# Reading substitutions in a minibinder against a rubrerythrin-domain protein

The target was a rubrerythrin diiron-binding domain-containing protein from Atribacterota: MNLEVIFEFALKMEEDGRQFYLSGISRVANPLSKEVLKRLADEELVHIERIQEGFERISKGQQFVFESWGGIRKSTREYFENIFTEAQKHTEKLIPPTSEELDILQTAMDLESKAHRFYVEKRKEVQEKDVQDFLDFLASEEYRHYNLLFNTYEYLRSPEEWHFGEEKPIFEGG

The starting design was a 66-residue minibinder: MTYEEFKARYRRKHFEAYRRMVRKGQGEFDESIDYSKLSDEEVLEVFDEYFNFEEMARKEWEELTQ

Predicted complex (target, then binder):
Amino acid sequence: MNLEVIFEFALKMEEDGRQFYLSGISRVANPLSKEVLKRLADEELVHIERIQEGFERISKGQQFVFESWGGIRKSTREYFENIFTEAQKHTEKLIPPTSEELDILQTAMDLESKAHRFYVEKRKEVQEKDVQDFLDFLASEEYRHYNLLFNTYEYLRSPEEWHFGEEKPIFEGG
Amino acid sequence: MTYEEFKARYRRKHFEAYRRMVRKGQGEFDESIDYSKLSDEEVLEVFDEYFNFEEMARKEWEELTQ
């Protein structure tokens, strides 16, 4: 309920998630998985810093002000295209995923889906517009993380059947 | 393909992923539910409740068609 409690819980959740991703890097075999986990750890760190800044302002009785953080931001789609394009060029470099590697990716999907739900639900409890926008932004980010993990998992399970963008609309006569 | 065909395939893939999570004790959003006892049909109901699938599919479609 209290904004400080919401931000404190969010910090813990993001820190735990980042630690999970960092610990997973040495436990996954595929370079694709390592790159995905590294990217997610980096993005969680940015979230941690922004949540911490907001927490400190709220604790001092200052008004929270949300703006998109600066710096270069790649879309989830561009990230997919770069990583999966490189993976498809060198399928002989793919290592059959271990059950542990797949479990790590699936656990990561679980973490992201729960983070997404937390932000969606807390957004409904908050009245301050800038906090609502920040929570909406974080929910959107966790959703993108979930989709990245989902596509990584599915690709590693069946790389020959995976076609990034195969679901593209193809307009045929008719 | 049409958007409706895309959406149906997209939903199926994500539901299958969610079902795998549930069968491994993950994806549990409601502490009052014993997920280990849910049928596949009941898992689908949970999936539909907690994932905003229509928005997910629409956003993915828009990115793919850009």

All structures and binding effects described here were computed; none was measured.

The site was mostly helical. Binder helix 1 lay across target F150 and M109, with salt bridges to target D103, E154 and E167. The following binder loop met target Q106, T107, D110 and K114. Binder Y50 and F51 rested against target R117 and Y146, respectively, and helix 3 reached target Y143. Each mutant was made from, and compared with, the best design so far, called the baseline.

## Helix 1 near target F150, helix 3 near target Y143

The K13G mutant had far lower predicted affinity than the baseline. Binder K13 had rested on target F150 and formed a salt bridge with target E167, whereas the mutant could not be placed reliably. Glycine removes the side chain and tends to loosen helices, and either effect may have mattered.

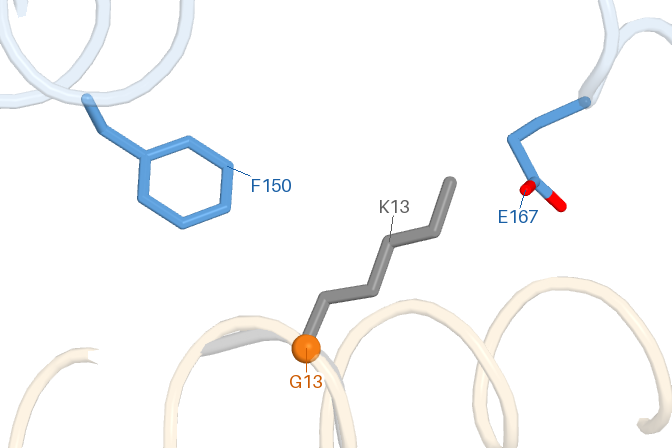
K13G laid onto the earlier pose, with the old side chain gray, the new residue orange and target F150 and E167 blue. In every panel, a dashed line is a polar contact in that particular model; some don't hold up in repeat predictions, and the text doesn't count them.

Y50F with M56R read as a probable large loss in predicted affinity. Binder Y50 had leaned on target R117, and binder M56 on target Y143, but no dependable pose emerged for the mutant. A charge at position 56 may have suited that aromatic surface poorly, although this pair alone could not establish it.

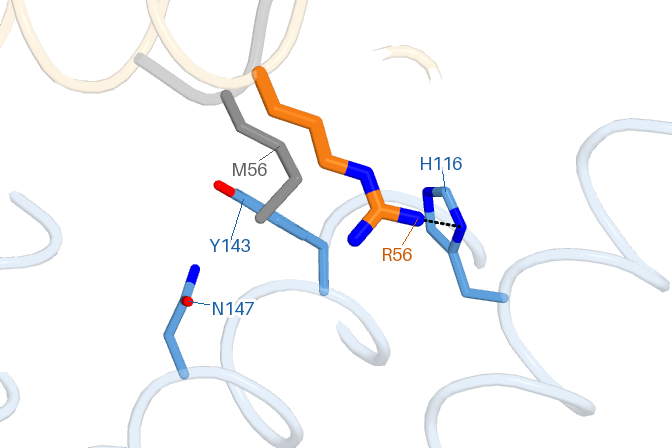
M56R with target H116, Y143 and N147.

What M56F did to predicted binding was strengthen it. Methionine had touched target Y143 and made a backbone hydrogen bond with it. Phenylalanine lost that bond but contacted both Y143 and target H116, suggesting that a broad ring covered this patch better in this pose. The mutant became the baseline.

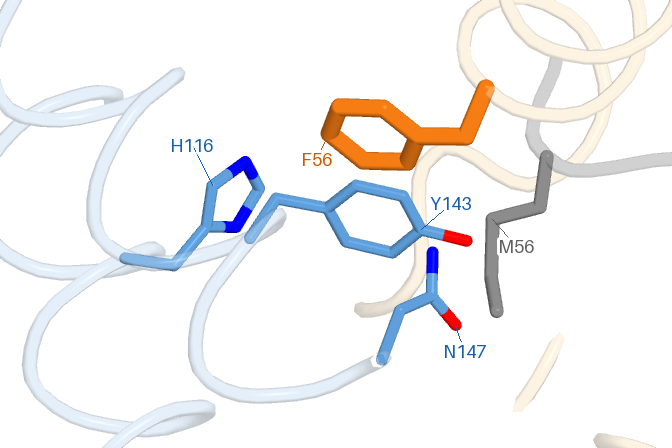
M56F with target H116, Y143 and N147.

## Along helix 1

R12N appeared to have no real effect on modelled binding. Neither arginine nor asparagine kept up a contact with the target, which probably explained the indifference. The substitution was not carried forward.

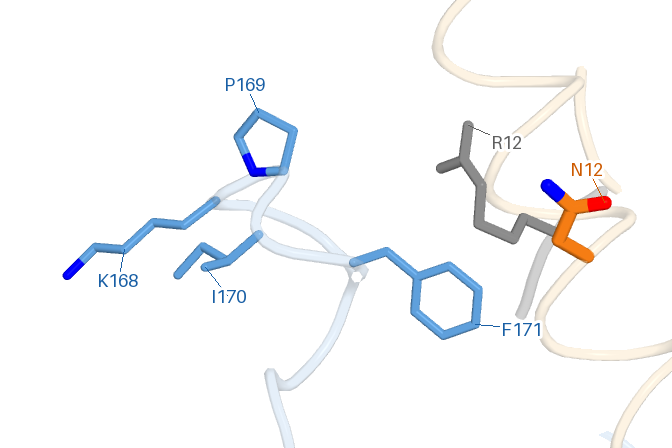
R12N with target K168, P169, I170 and F171.

What A17R did, basically, was reduce predicted binding. Binder A17 had sat against target F150. Arginine also reached target Q106, M109 and Y153 and paired with target D110, but the pose shifted. Despite further gains elsewhere, binder R20 lost its salt bridge to target E154, binder M21 left target M109, and binder Q26 lost its hydrogen bond to target Q106. The long side chain seemed to win contacts at its neighbours' expense.

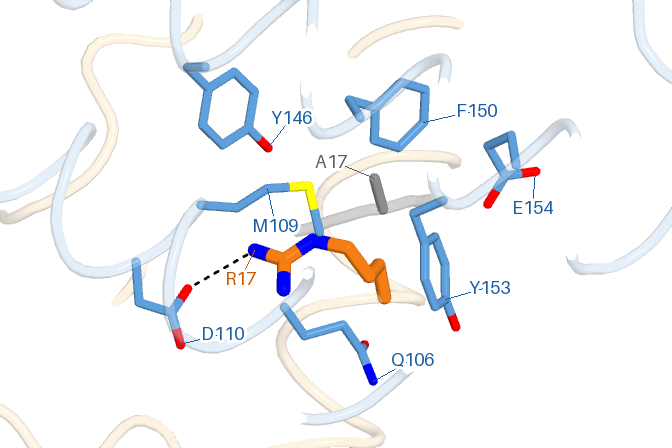
A17R with target Q106, M109, D110, F150 and Y153.

## The target's aromatic patches and neighbouring loop

Predicted binding deteriorated after Y50F with F56M. Binder F50 still lay against target R117, while the restored methionine kept target Y143 but lost target H116, consistent with undoing the earlier gain. This mutant differed from the Y50F/M56R mutant only at position 56 and did adopt a pose, which implicated arginine in that earlier loss.

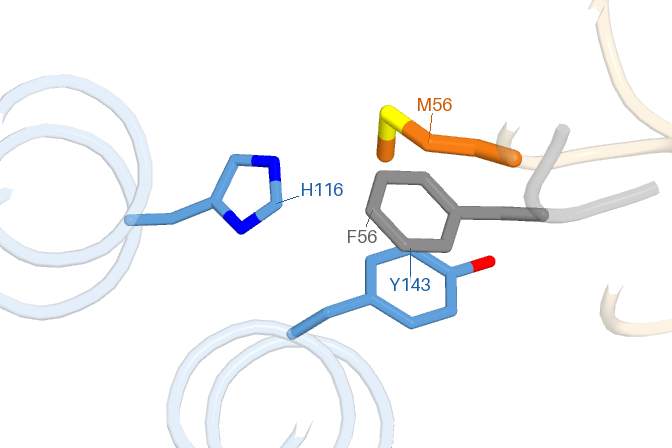
F56M with target H116 and Y143.

The R9K mutant had an expected affinity similar to the baseline's. Binder R9 only grazed target P169 in the baseline, and lysine found no lasting partner. Exchanging positive side chains at this edge apparently mattered little, and R9 stayed.

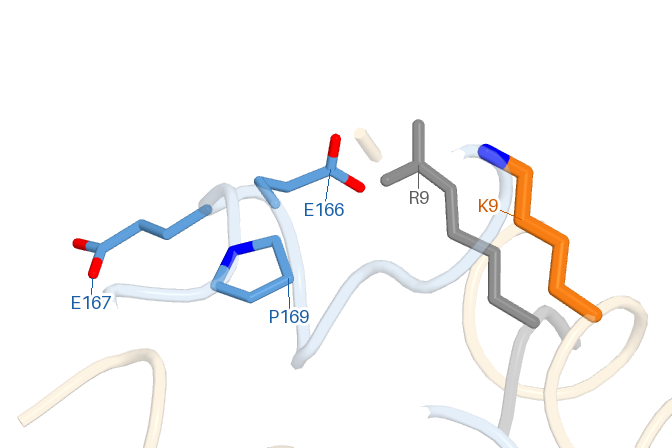
R9K with target E166, E167 and P169.

The verdict on K13N with H14K was a probable steep drop in computed affinity. In the baseline, binder H14 lay against target F150, which binder K13 merely brushed. The mutant had no trustworthy pose. Asparagine is a poor helix former and lysine lacks histidine's flat ring, so either substitution could have contributed.

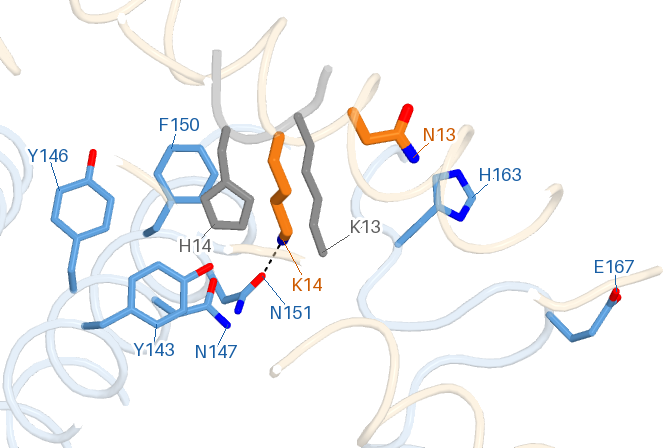
K13N and H14K with target Y146, N147, F150 and E167.

The effect of F56K with E60Y was to weaken predicted binding. Binder K56 retained target Y143 but not H116, and binder position 60 exchanged a hydrogen bond to target N147 for contact with Y143. The pose shifted, and binder E63 left target S75. Losing the ring at 56 or the polar bond at 60 could each have been costly.

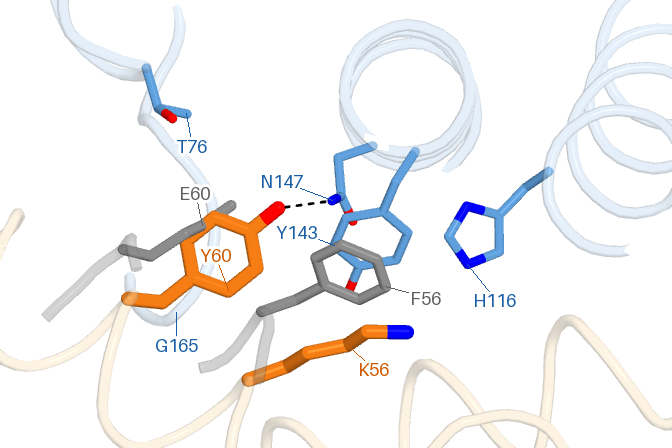
F56K and E60Y with target H116, Y143 and N147.

## The charged positions of helix 1

R20M appeared to impair modelled binding severely. Binder R20 had lain against target Y153 and formed a salt bridge with target E154, despite the like charge of target R157 nearby. Methionine only skimmed target Q106 and Y153. In the shifted pose, binder L64 gained target P169, but binder Q26 lost its bond to Q106 and binder E63 left target S75. This single substitution suggested that the salt bridge helped hold the binder in register.

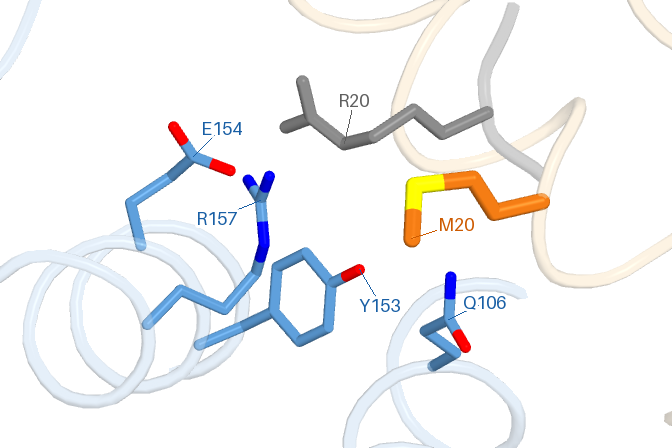
R20M with target Q106, Y153, E154 and R157.

In essence, R9E with F53V boosted predicted binding. Binder R9 had only brushed target P169, and neither E9 nor either residue at binder position 53 held a steady target contact. The contacts therefore did not explain the gain, and neither substitution could be credited alone. Both entered the baseline, joining F56.

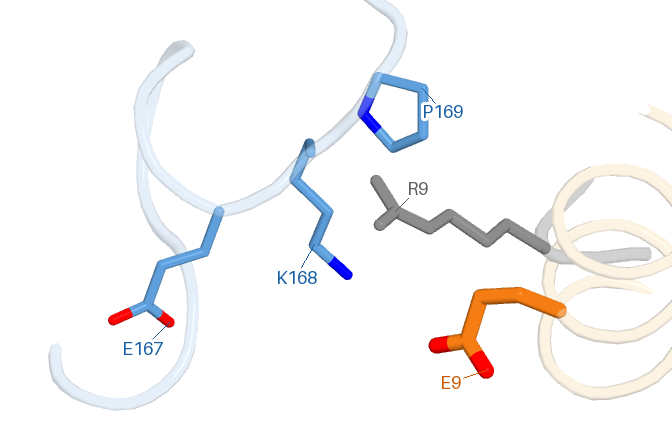
R9E with target E167, K168 and P169.

## The binder's first loop and helical faces

Computed binding deteriorated sharply after H14K with F29P. Binder H14 had contacted target F150, and binder F29 had covered target S113, K114 and R117. As with the other mutant containing H14K, no reliable pose was found. However, proline also removed an aromatic ring and would constrain the loop, so the cause remained open.

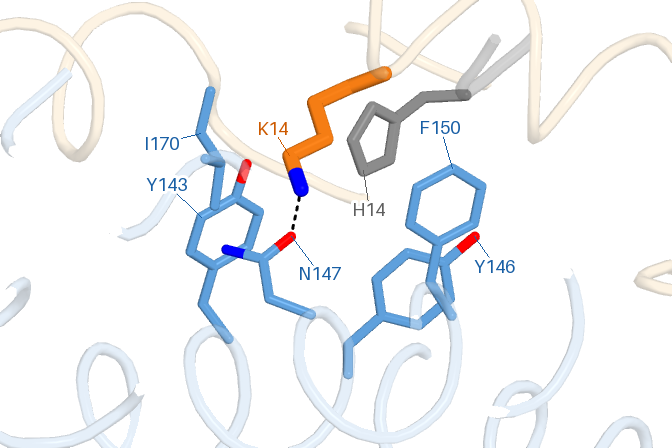
H14K with target Y143, Y146, N147 and F150.

The mutant combining K24V and F29Y had lower predicted affinity than the baseline. It adopted a different pose. Binder position 24 gave up its salt bridge to target D103 for contact with target D110 and a backbone hydrogen bond to target R117. Binder Y29 lay on target M13, away from the patch F29 had occupied. The lost charge or the added hydroxyl may have disfavored the original arrangement.

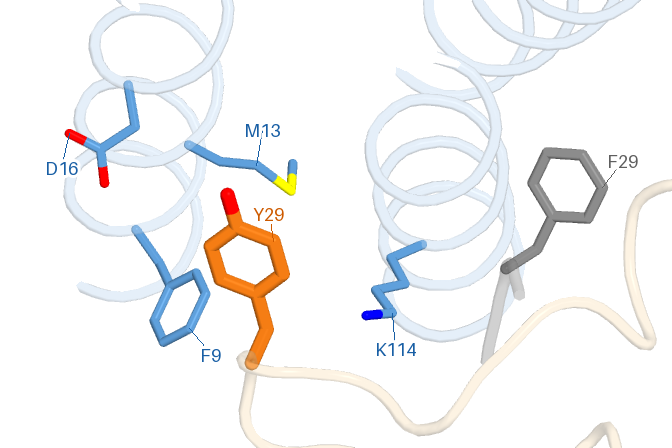
F29Y with target F9, M13, D16 and K114, the old binder laid onto the new pose.

H14L with E60L came out as a probable major loss in modelled affinity. In another different pose, binder L14 kept target F150 and added target W162. Binder L60 met target F84, whereas E60 had lightly touched target N147. The two leucines may have favored other hydrophobic patches, a reminder that new nonpolar contacts need not make a better interface.

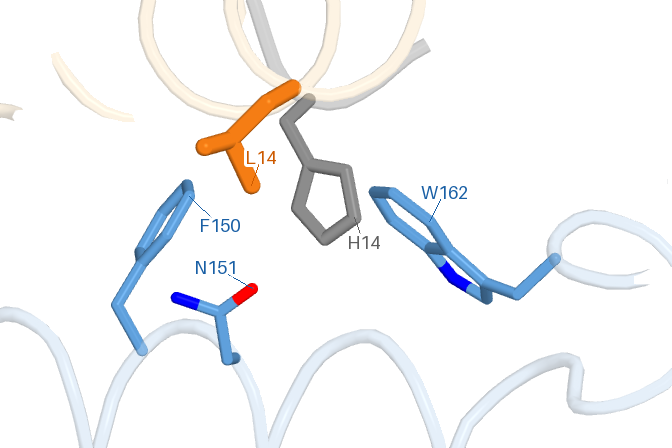
H14L with target F150, N151 and W162, the old binder laid onto the new pose.

What A17Y with F29Y did to expected binding was weaken it greatly. Binder A17 had fitted against target F150, and binder F29 against target S113, K114 and R117, but the mutant settled into no convincing pose. Crowding at position 17 would agree with A17R, although F29Y was never tested alone and may have contributed.

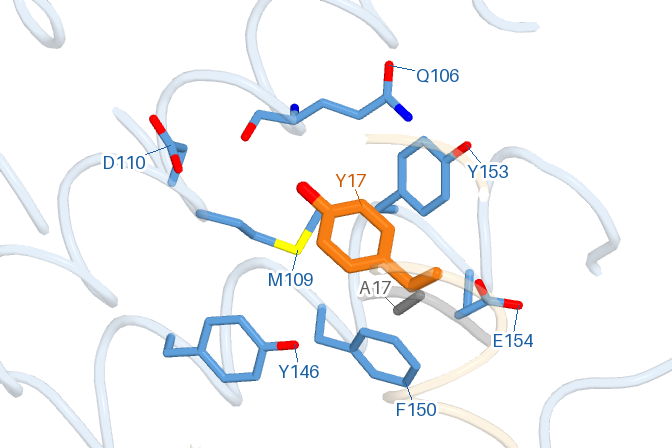
A17Y with target M109, D110, Y146, F150 and Y153.

F56M with K59L appeared to improve predicted binding. Binder M56 gave up target H116 but kept Y143, added Y146 and made a backbone hydrogen bond with N147. Binder K59 had lacked a steady partner, whereas L59 lay against target Y143 and R144. As the pose shifted, binder Y10 traded its hydrogen bond to Y143 for packing against N147, binder H14 reached Y146, and binder N52 gained a backbone hydrogen bond with Y143. Methionine had earlier ranked below phenylalanine, so its value may have depended on the nearby leucine, though K59L was not tested alone. Both substitutions were kept.

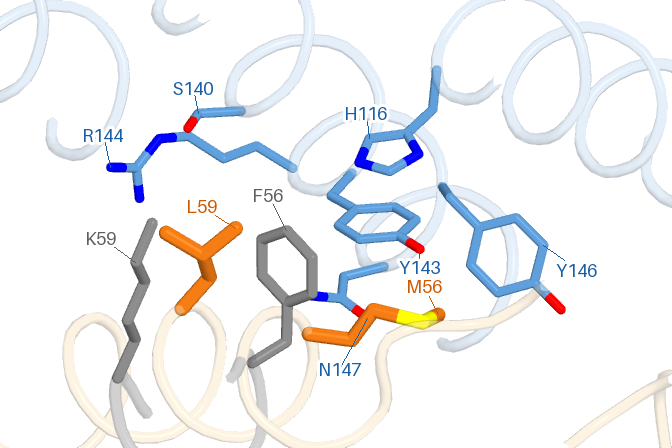
F56M and K59L with target H116, Y143, R144, Y146 and N147.

## The interface as a whole

That mutant was the best design overall. It differed from the start by R9E, F53V and K59L, ranked far above it, and had a confidently predicted interface.

Its sequence was: MTYEEFKAEYRRKHFEAYRRMVRKGQGEFDESIDYSKLSDEEVLEVFDEYFNVEEMARLEWEELTQ

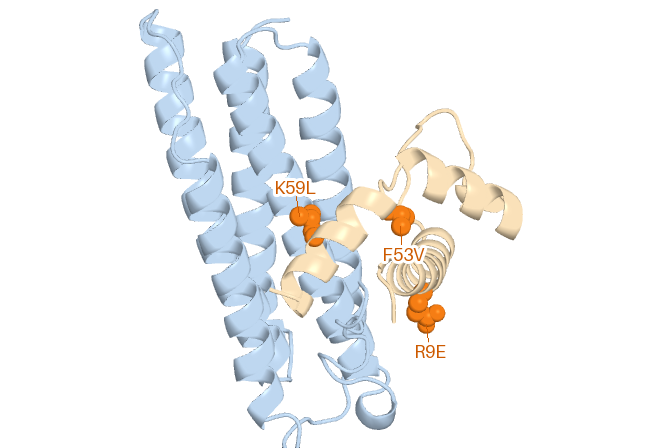
The final complex, with the target pale blue, the binder pale orange and side chains that differ from the start as orange spheres.

On binder helix 1, the predictions favored a small residue at 17 against target F150 and an arginine at 20 paired with target E154. They also favored keeping lysine at 13 over glycine. Support for binder H14 on target F150, binder K24 beside target D103 and binder F29 on target S113 and K114 was less direct, coming only from paired substitutions.

On binder helix 3, the predictions favored nonpolar side chains around target Y143: phenylalanine at 56 or, better, methionine at 56 together with leucine at 59. Binder E9 and V53 were favored as a pair for reasons the contacts did not reveal, while position 12 tolerated asparagine.

The modelled results argued against bulk at binder position 17, removing the charge at 20 and, more tentatively, placing a positive charge at 56. Extra contacts were best judged by what the rest of the interface gave up to make them.